Interviewer: The target is a glycosyltransferase subfamily 4-like N-terminal domain-containing protein from Alphaproteobacteria.

Target sequence: MKKYKLLYFVSEDEYFLSHKIFQAKDALKNKFDVMIICNFTKYEKRIRSKGFKTQNINFNRKSINPINNITCLIRLLKIIHTFKPNIIQCFALKPILITTIALS

Starting minibinder: MPRLILIIEYKDYRIIYYRDEKGRWFLEIKAEKKPKPLVLQVPANSTISIEGDTLIITSKDGRKYHIPLSEEALEALQ

Designer: All structures and binding effects here are model predictions, not experimental findings.

Interviewer: The first variant gives the binder arginine in place of Met1, leucine in place of Ile5 and asparagine in place of Leu6. What happens?

Designer: It comes out behind in the prediction, so the starting design remains our template, the best so far. No reliable complex is modelled. In the template, Ile5 forms backbone hydrogen bonds with target Asn86 and Ile88, while Leu6, also in the first strand, rests against target Ile88, Cys90, Thr99 and Leu103. Polar asparagine probably suits that largely hydrophobic patch poorly, though its effect isn't isolated.

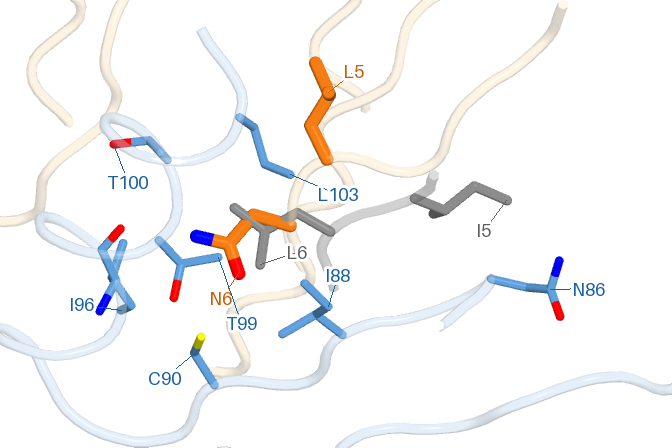
Asparagine in place of Leu6 and leucine in place of Ile5, overlaid on the template's pose, with old side chains gray, new ones orange and target residues, including Asn86, Ile88 and Leu103, blue. Dashes in these pictures mark polar contacts in a single prediction; some don't hold up in repeat predictions, and the text doesn't count them.

Interviewer: What about phenylalanine in place of Tyr17?

Designer: The predicted effect is neutral, and the template stays. Either ring reaches from the binder's second strand to target Thr100, suggesting that the hydroxyl adds little.

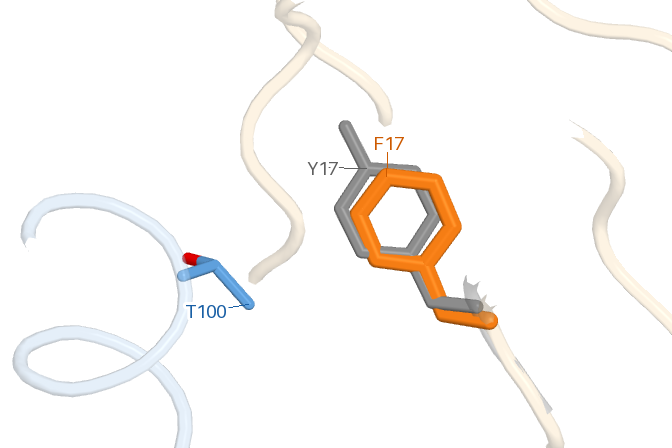
Phenylalanine in place of Tyr17, beside target Thr100.

Interviewer: And phenylalanine in place of Ile5, glutamine in place of Leu6 and serine in place of Thr47?

Designer: That variant is inferior by the score, and its placement is uncertain. Glutamine again puts a polar group where Leu6 meets hydrophobic surface. Serine removes a methyl from Thr47, which lies in the fifth strand against target Thr100 and Ile101. Either could cost packing, as could the bulkier ring at position 5.

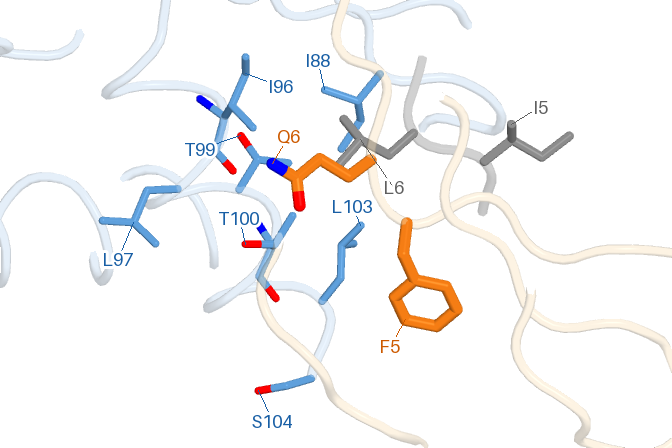
Glutamine in place of Leu6 and phenylalanine in place of Ile5, overlaid on the template's pose near target Ile88, Thr99 and Leu103.

Interviewer: How about lysine in place of Ile5, arginine in place of Ile8 and isoleucine in place of Thr47?

Designer: It is less likely to bind, by the model, which finds no convincing arrangement. Binder Ile8 touches Ile96 on the target's helix, and burying arginine's charge there would plausibly be costly. The other substitutions may contribute too.

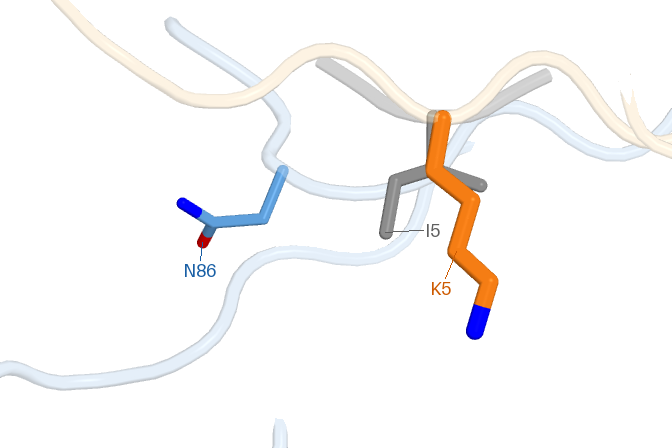
Lysine in place of Ile5, overlaid on the template's pose beside target Asn86.

Interviewer: Take leucine in place of Ile5, asparagine in place of Arg14 and glutamate in place of Ser46.

Designer: The predicted effect is negative, with no dependable pose. Binder Arg14 and Ser46 only graze target Gln23 and Thr100, respectively. Every variant replacing Ile5 so far falls behind, perhaps because its beta-branched side chain favors the strand shape needed for pairing, but none changes it alone.

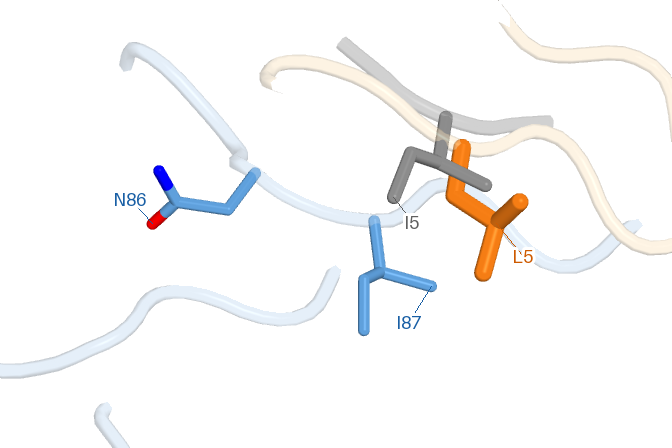
Leucine in place of Ile5, near target Asn86 and Ile87.

Interviewer: What does leucine in place of Ile8 do?

Designer: It comes out far ahead in the prediction and becomes the template. Isoleucine touches target Ile96, whereas leucine also reaches Cys90 and Thr100, bridging the target's strand and helix. The two are the same size, so branching farther from the backbone seems to give the better fit.

Its neighbors adjust as well. Binder Ile5 gains packing against target Ile87. Binder Glu9 loses its salt bridge to target Lys20 but gains a hydrogen bond to Gln89 and backbone pairing with Ala92. Binder Leu4 and Leu6 lose touch with target Pro85 and Thr99, respectively.

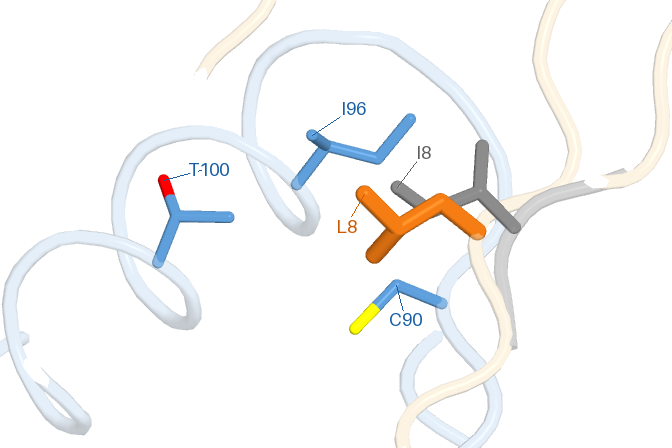
Leucine in place of Ile8, with target Cys90, Ile96 and Thr100.

Interviewer: Next is lysine in place of Pro2, valine in place of Glu9 and histidine in place of Tyr10.

Designer: This is far inferior by the score, and the model cannot place it reliably. Valine's side chain cannot hydrogen-bond to target Gln89, and histidine offers less hydrophobic surface than Tyr10 for target Leu93 and Ile96. Both are plausible costs, while binder Pro2 has no steady contact to lose.

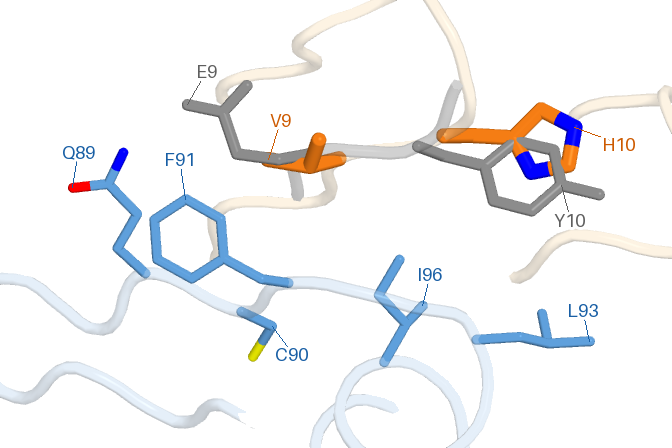
Valine in place of Glu9 and histidine in place of Tyr10, overlaid on the template's pose near target Gln89, Leu93 and Ile96.

Interviewer: And phenylalanine in place of Trp25 with isoleucine in place of Val42?

Designer: The pair is predicted to destabilize the complex greatly, leaving no trustworthy pose. Neither Trp25, in the binder's third strand, nor Val42, in a loop, steadily touches the target, so contacts don't explain it. The binder's own fold may be disturbed.

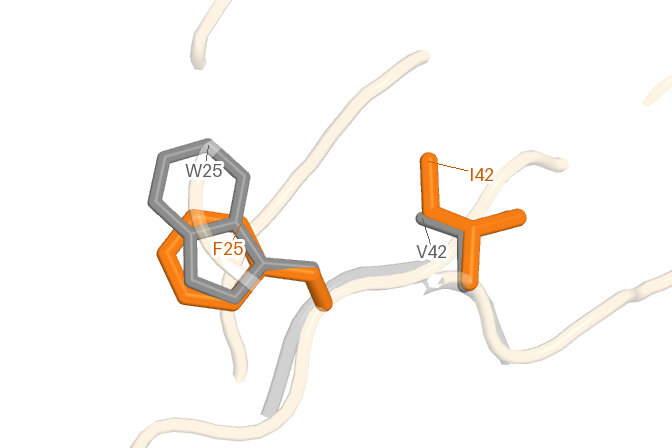
Isoleucine in place of Val42 and phenylalanine in place of Trp25, overlaid on the template's pose with no target residue close enough to draw.

Interviewer: What about serine in place of Met1, asparagine in place of Glu9 and arginine in place of Ala76?

Designer: The variant is more likely to bind, by the model, and all three carry forward. Asn9 keeps glutamate's hydrogen bond to target Gln89, backbone pairing with Cys90 and Ala92, and packing against Phe91. It adds a hydrogen bond to the backbone of Cys90, which a shorter, neutral amide may be well placed to make. Binder Ser1 and Arg76 make no lasting target contact, but could still contribute.

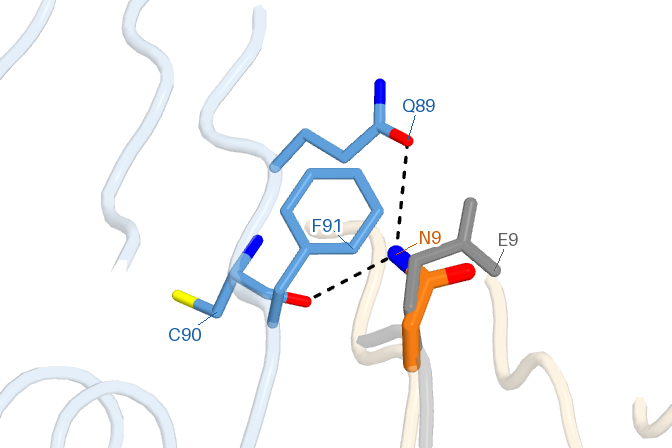
Asparagine in place of Glu9, with target Gln89, Cys90 and Phe91.

Interviewer: Now phenylalanine in place of Tyr17, valine in place of Ile48 and glycine in place of Ser49?

Designer: The predicted effect is positive, making this the template. The contacts offer no clear reason. Binder position 17 now has no steady target contact with either ring, and positions 48 and 49, in the fifth strand, only brush target Thr100 before and after.

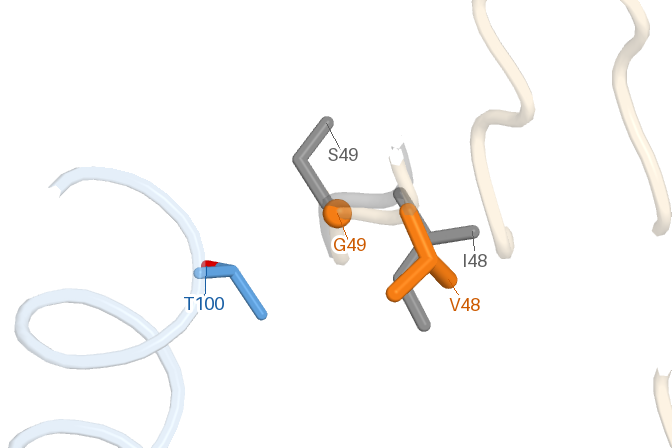
Valine in place of Ile48 and glycine in place of Ser49, near target Thr100.

Interviewer: How does alanine in place of Thr47 fare with glutamate in place of Arg76?

Designer: It comes out far behind in the prediction, without a settled pose. Binder Thr47 now rests against target Ser104, which alanine may be too short to reach. The charge reversal at position 76, in the binder's helix, could also matter indirectly.

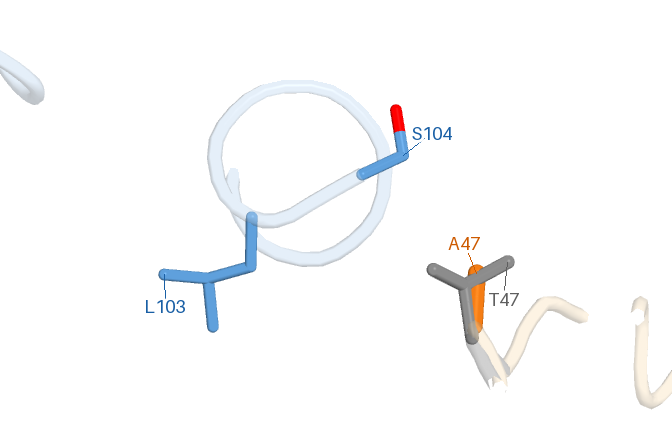
Alanine in place of Thr47, overlaid on the template's pose near target Leu103 and Ser104.

Interviewer: Consider alanine in place of Leu6, lysine in place of Arg14 and phenylalanine in place of Ile50.

Designer: By the model, it is much less likely to bind, and no reliable arrangement emerges. Alanine probably leaves a gap where Leu6 meets target Ile88 and Leu103. Phenylalanine might crowd the spot where Ile50 meets target Ile96, while lysine keeps the charge at a marginal contact.

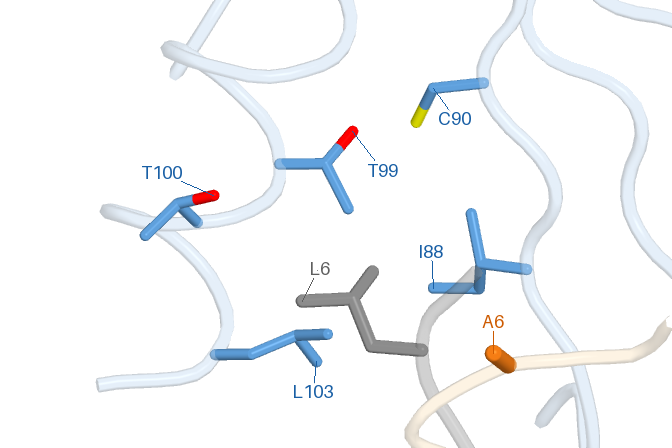
Alanine in place of Leu6, with target Ile88, Cys90 and Leu103.

Interviewer: And alanine in place of Ile7 with threonine in place of Val48?

Designer: The predicted effect is strongly negative, and the binder's position becomes uncertain. Its Ile7 lies against target Ile87 and Gln89 while pairing backbones with Ile88 and Cys90. Alanine offers less surface and favors strands less, making it the likelier cause, although a polar residue at position 48 could also hurt.

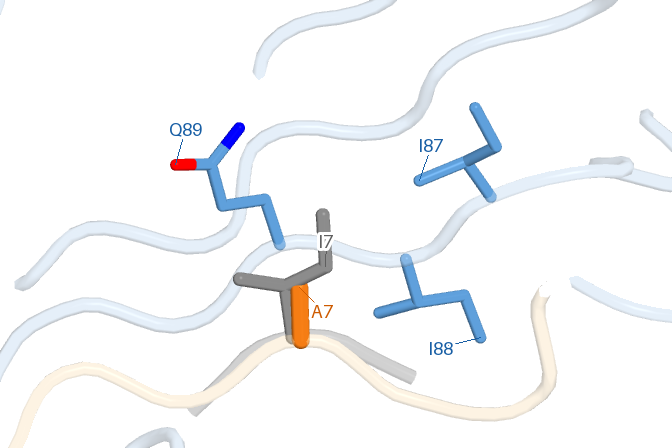
Alanine in place of Ile7, overlaid on the template's pose beside target Ile87, Ile88 and Gln89.

Interviewer: What comes of phenylalanine in place of Leu6, asparagine in place of Ile7 and isoleucine in place of Leu8?

Designer: Together they are predicted to destabilize the complex severely, with no credible pose. Isoleucine undoes the earlier gain at position 8, where leucine spans target Cys90, Ile96 and Thr100. Asparagine probably weakens packing against target Ile87, and phenylalanine may be too bulky beside Ile88 and Leu103.

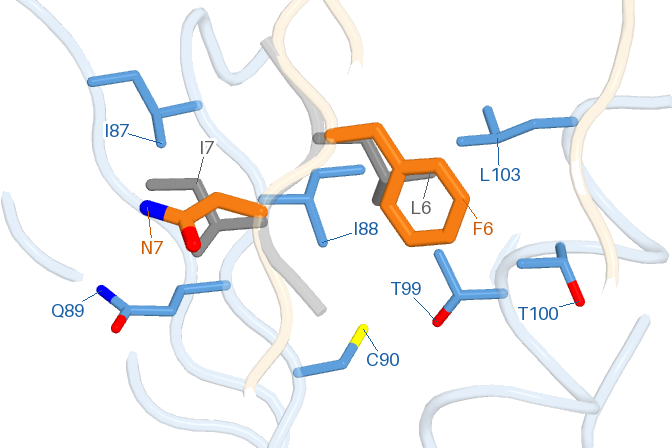
Asparagine in place of Ile7 and phenylalanine in place of Leu6, overlaid on the template's pose near target Ile87, Ile88 and Leu103.

Interviewer: What about arginine in place of Leu6 and glutamate in place of Tyr10?

Designer: By the score, that is far inferior, and the template stays. The model gives no dependable placement. Both substitutions bring charge to hydrophobic surface, position 6 facing target Ile88 and Leu103, and position 10 facing Leu93 and Ile96. Stripping water from those charges would probably be costly.

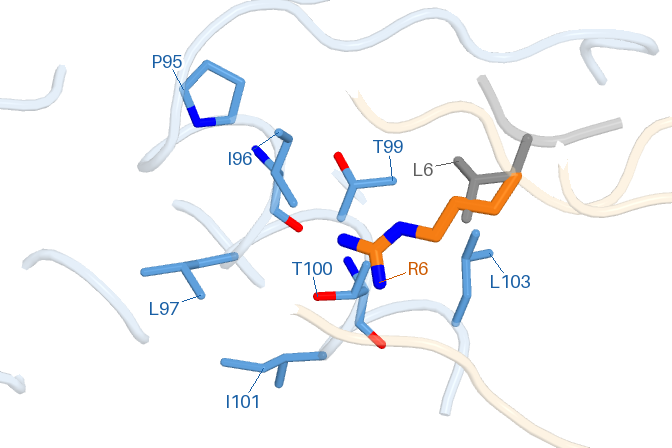
Arginine in place of Leu6, overlaid on the template's pose near target Ile96, Thr99, Thr100 and Leu103.

Interviewer: And glutamate in place of Arg14 with isoleucine in place of Val48?

Designer: This comes out ahead in the prediction, and both are kept. Arg14, in the binder's second strand, skims target Gln23 and Gln89, while glutamate skims only Gln89. The restored Ile48 just brushes target Thr100, as valine does. Elsewhere, binder Ile50 shifts from target Ile96 to Leu97, and Asn9 loses its extra hydrogen bond to the backbone of target Cys90. These shifts don't clearly explain the gain.

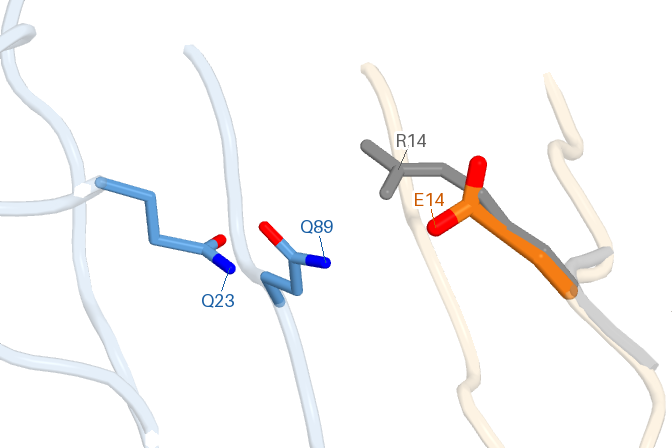
Glutamate in place of Arg14, with target Gln23 and Gln89.

Interviewer: Which design is best overall?

Designer: That last variant, which is far superior to the start by the score and has a confidently modelled interface. It carries Ser1, Leu8, Asn9, Glu14, Phe17, Gly49 and Arg76.

Final sequence: SPRLILILNYKDYEIIFYRDEKGRWFLEIKAEKKPKPLVLQVPANSTIGIEGDTLIITSKDGRKYHIPLSEEALERLQ

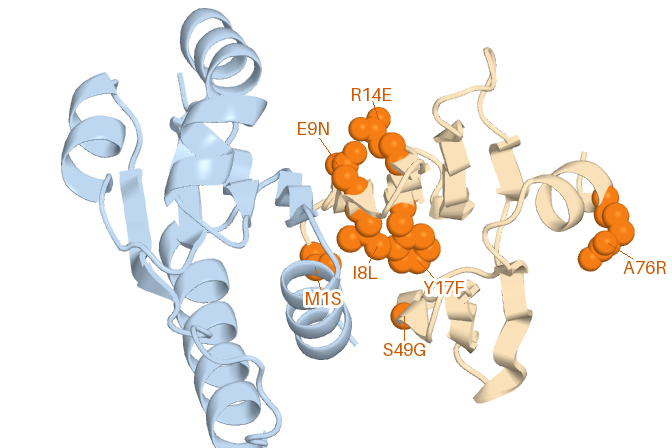
The whole final complex, with the target pale blue, the binder pale orange and side chains that differ from the start as orange spheres.

Interviewer: So what does this target want from a binder?

Designer: The predictions favor a binder strand that pairs its backbone with the target from Asn86 to Ala92 and lays hydrophobic side chains against that stretch and the adjacent helix. Binder positions 4 to 10 carry the interface. Leu4 and Leu6 cover target Ile88 and Leu103, beta-branched Ile5 and Ile7 pair with the target strand, and aromatic Tyr10 covers target Leu93 and Ile96. The clearest preference, and the only gain isolated, is leucine over isoleucine at position 8. Position 9 appears to suit a hydrogen-bonding side chain such as asparagine, facing target Gln89. Binder Thr47 and Ile50 add packing against target Ser104 and Leu97.

Combined substitutions give less certain warnings, but the predictions lean against polar or charged replacements at positions 5 to 8 and 10, shrinking Leu6, Ile7 or Thr47, and assuming that binder residues without target contacts, such as Trp25 and Val42, are free to change.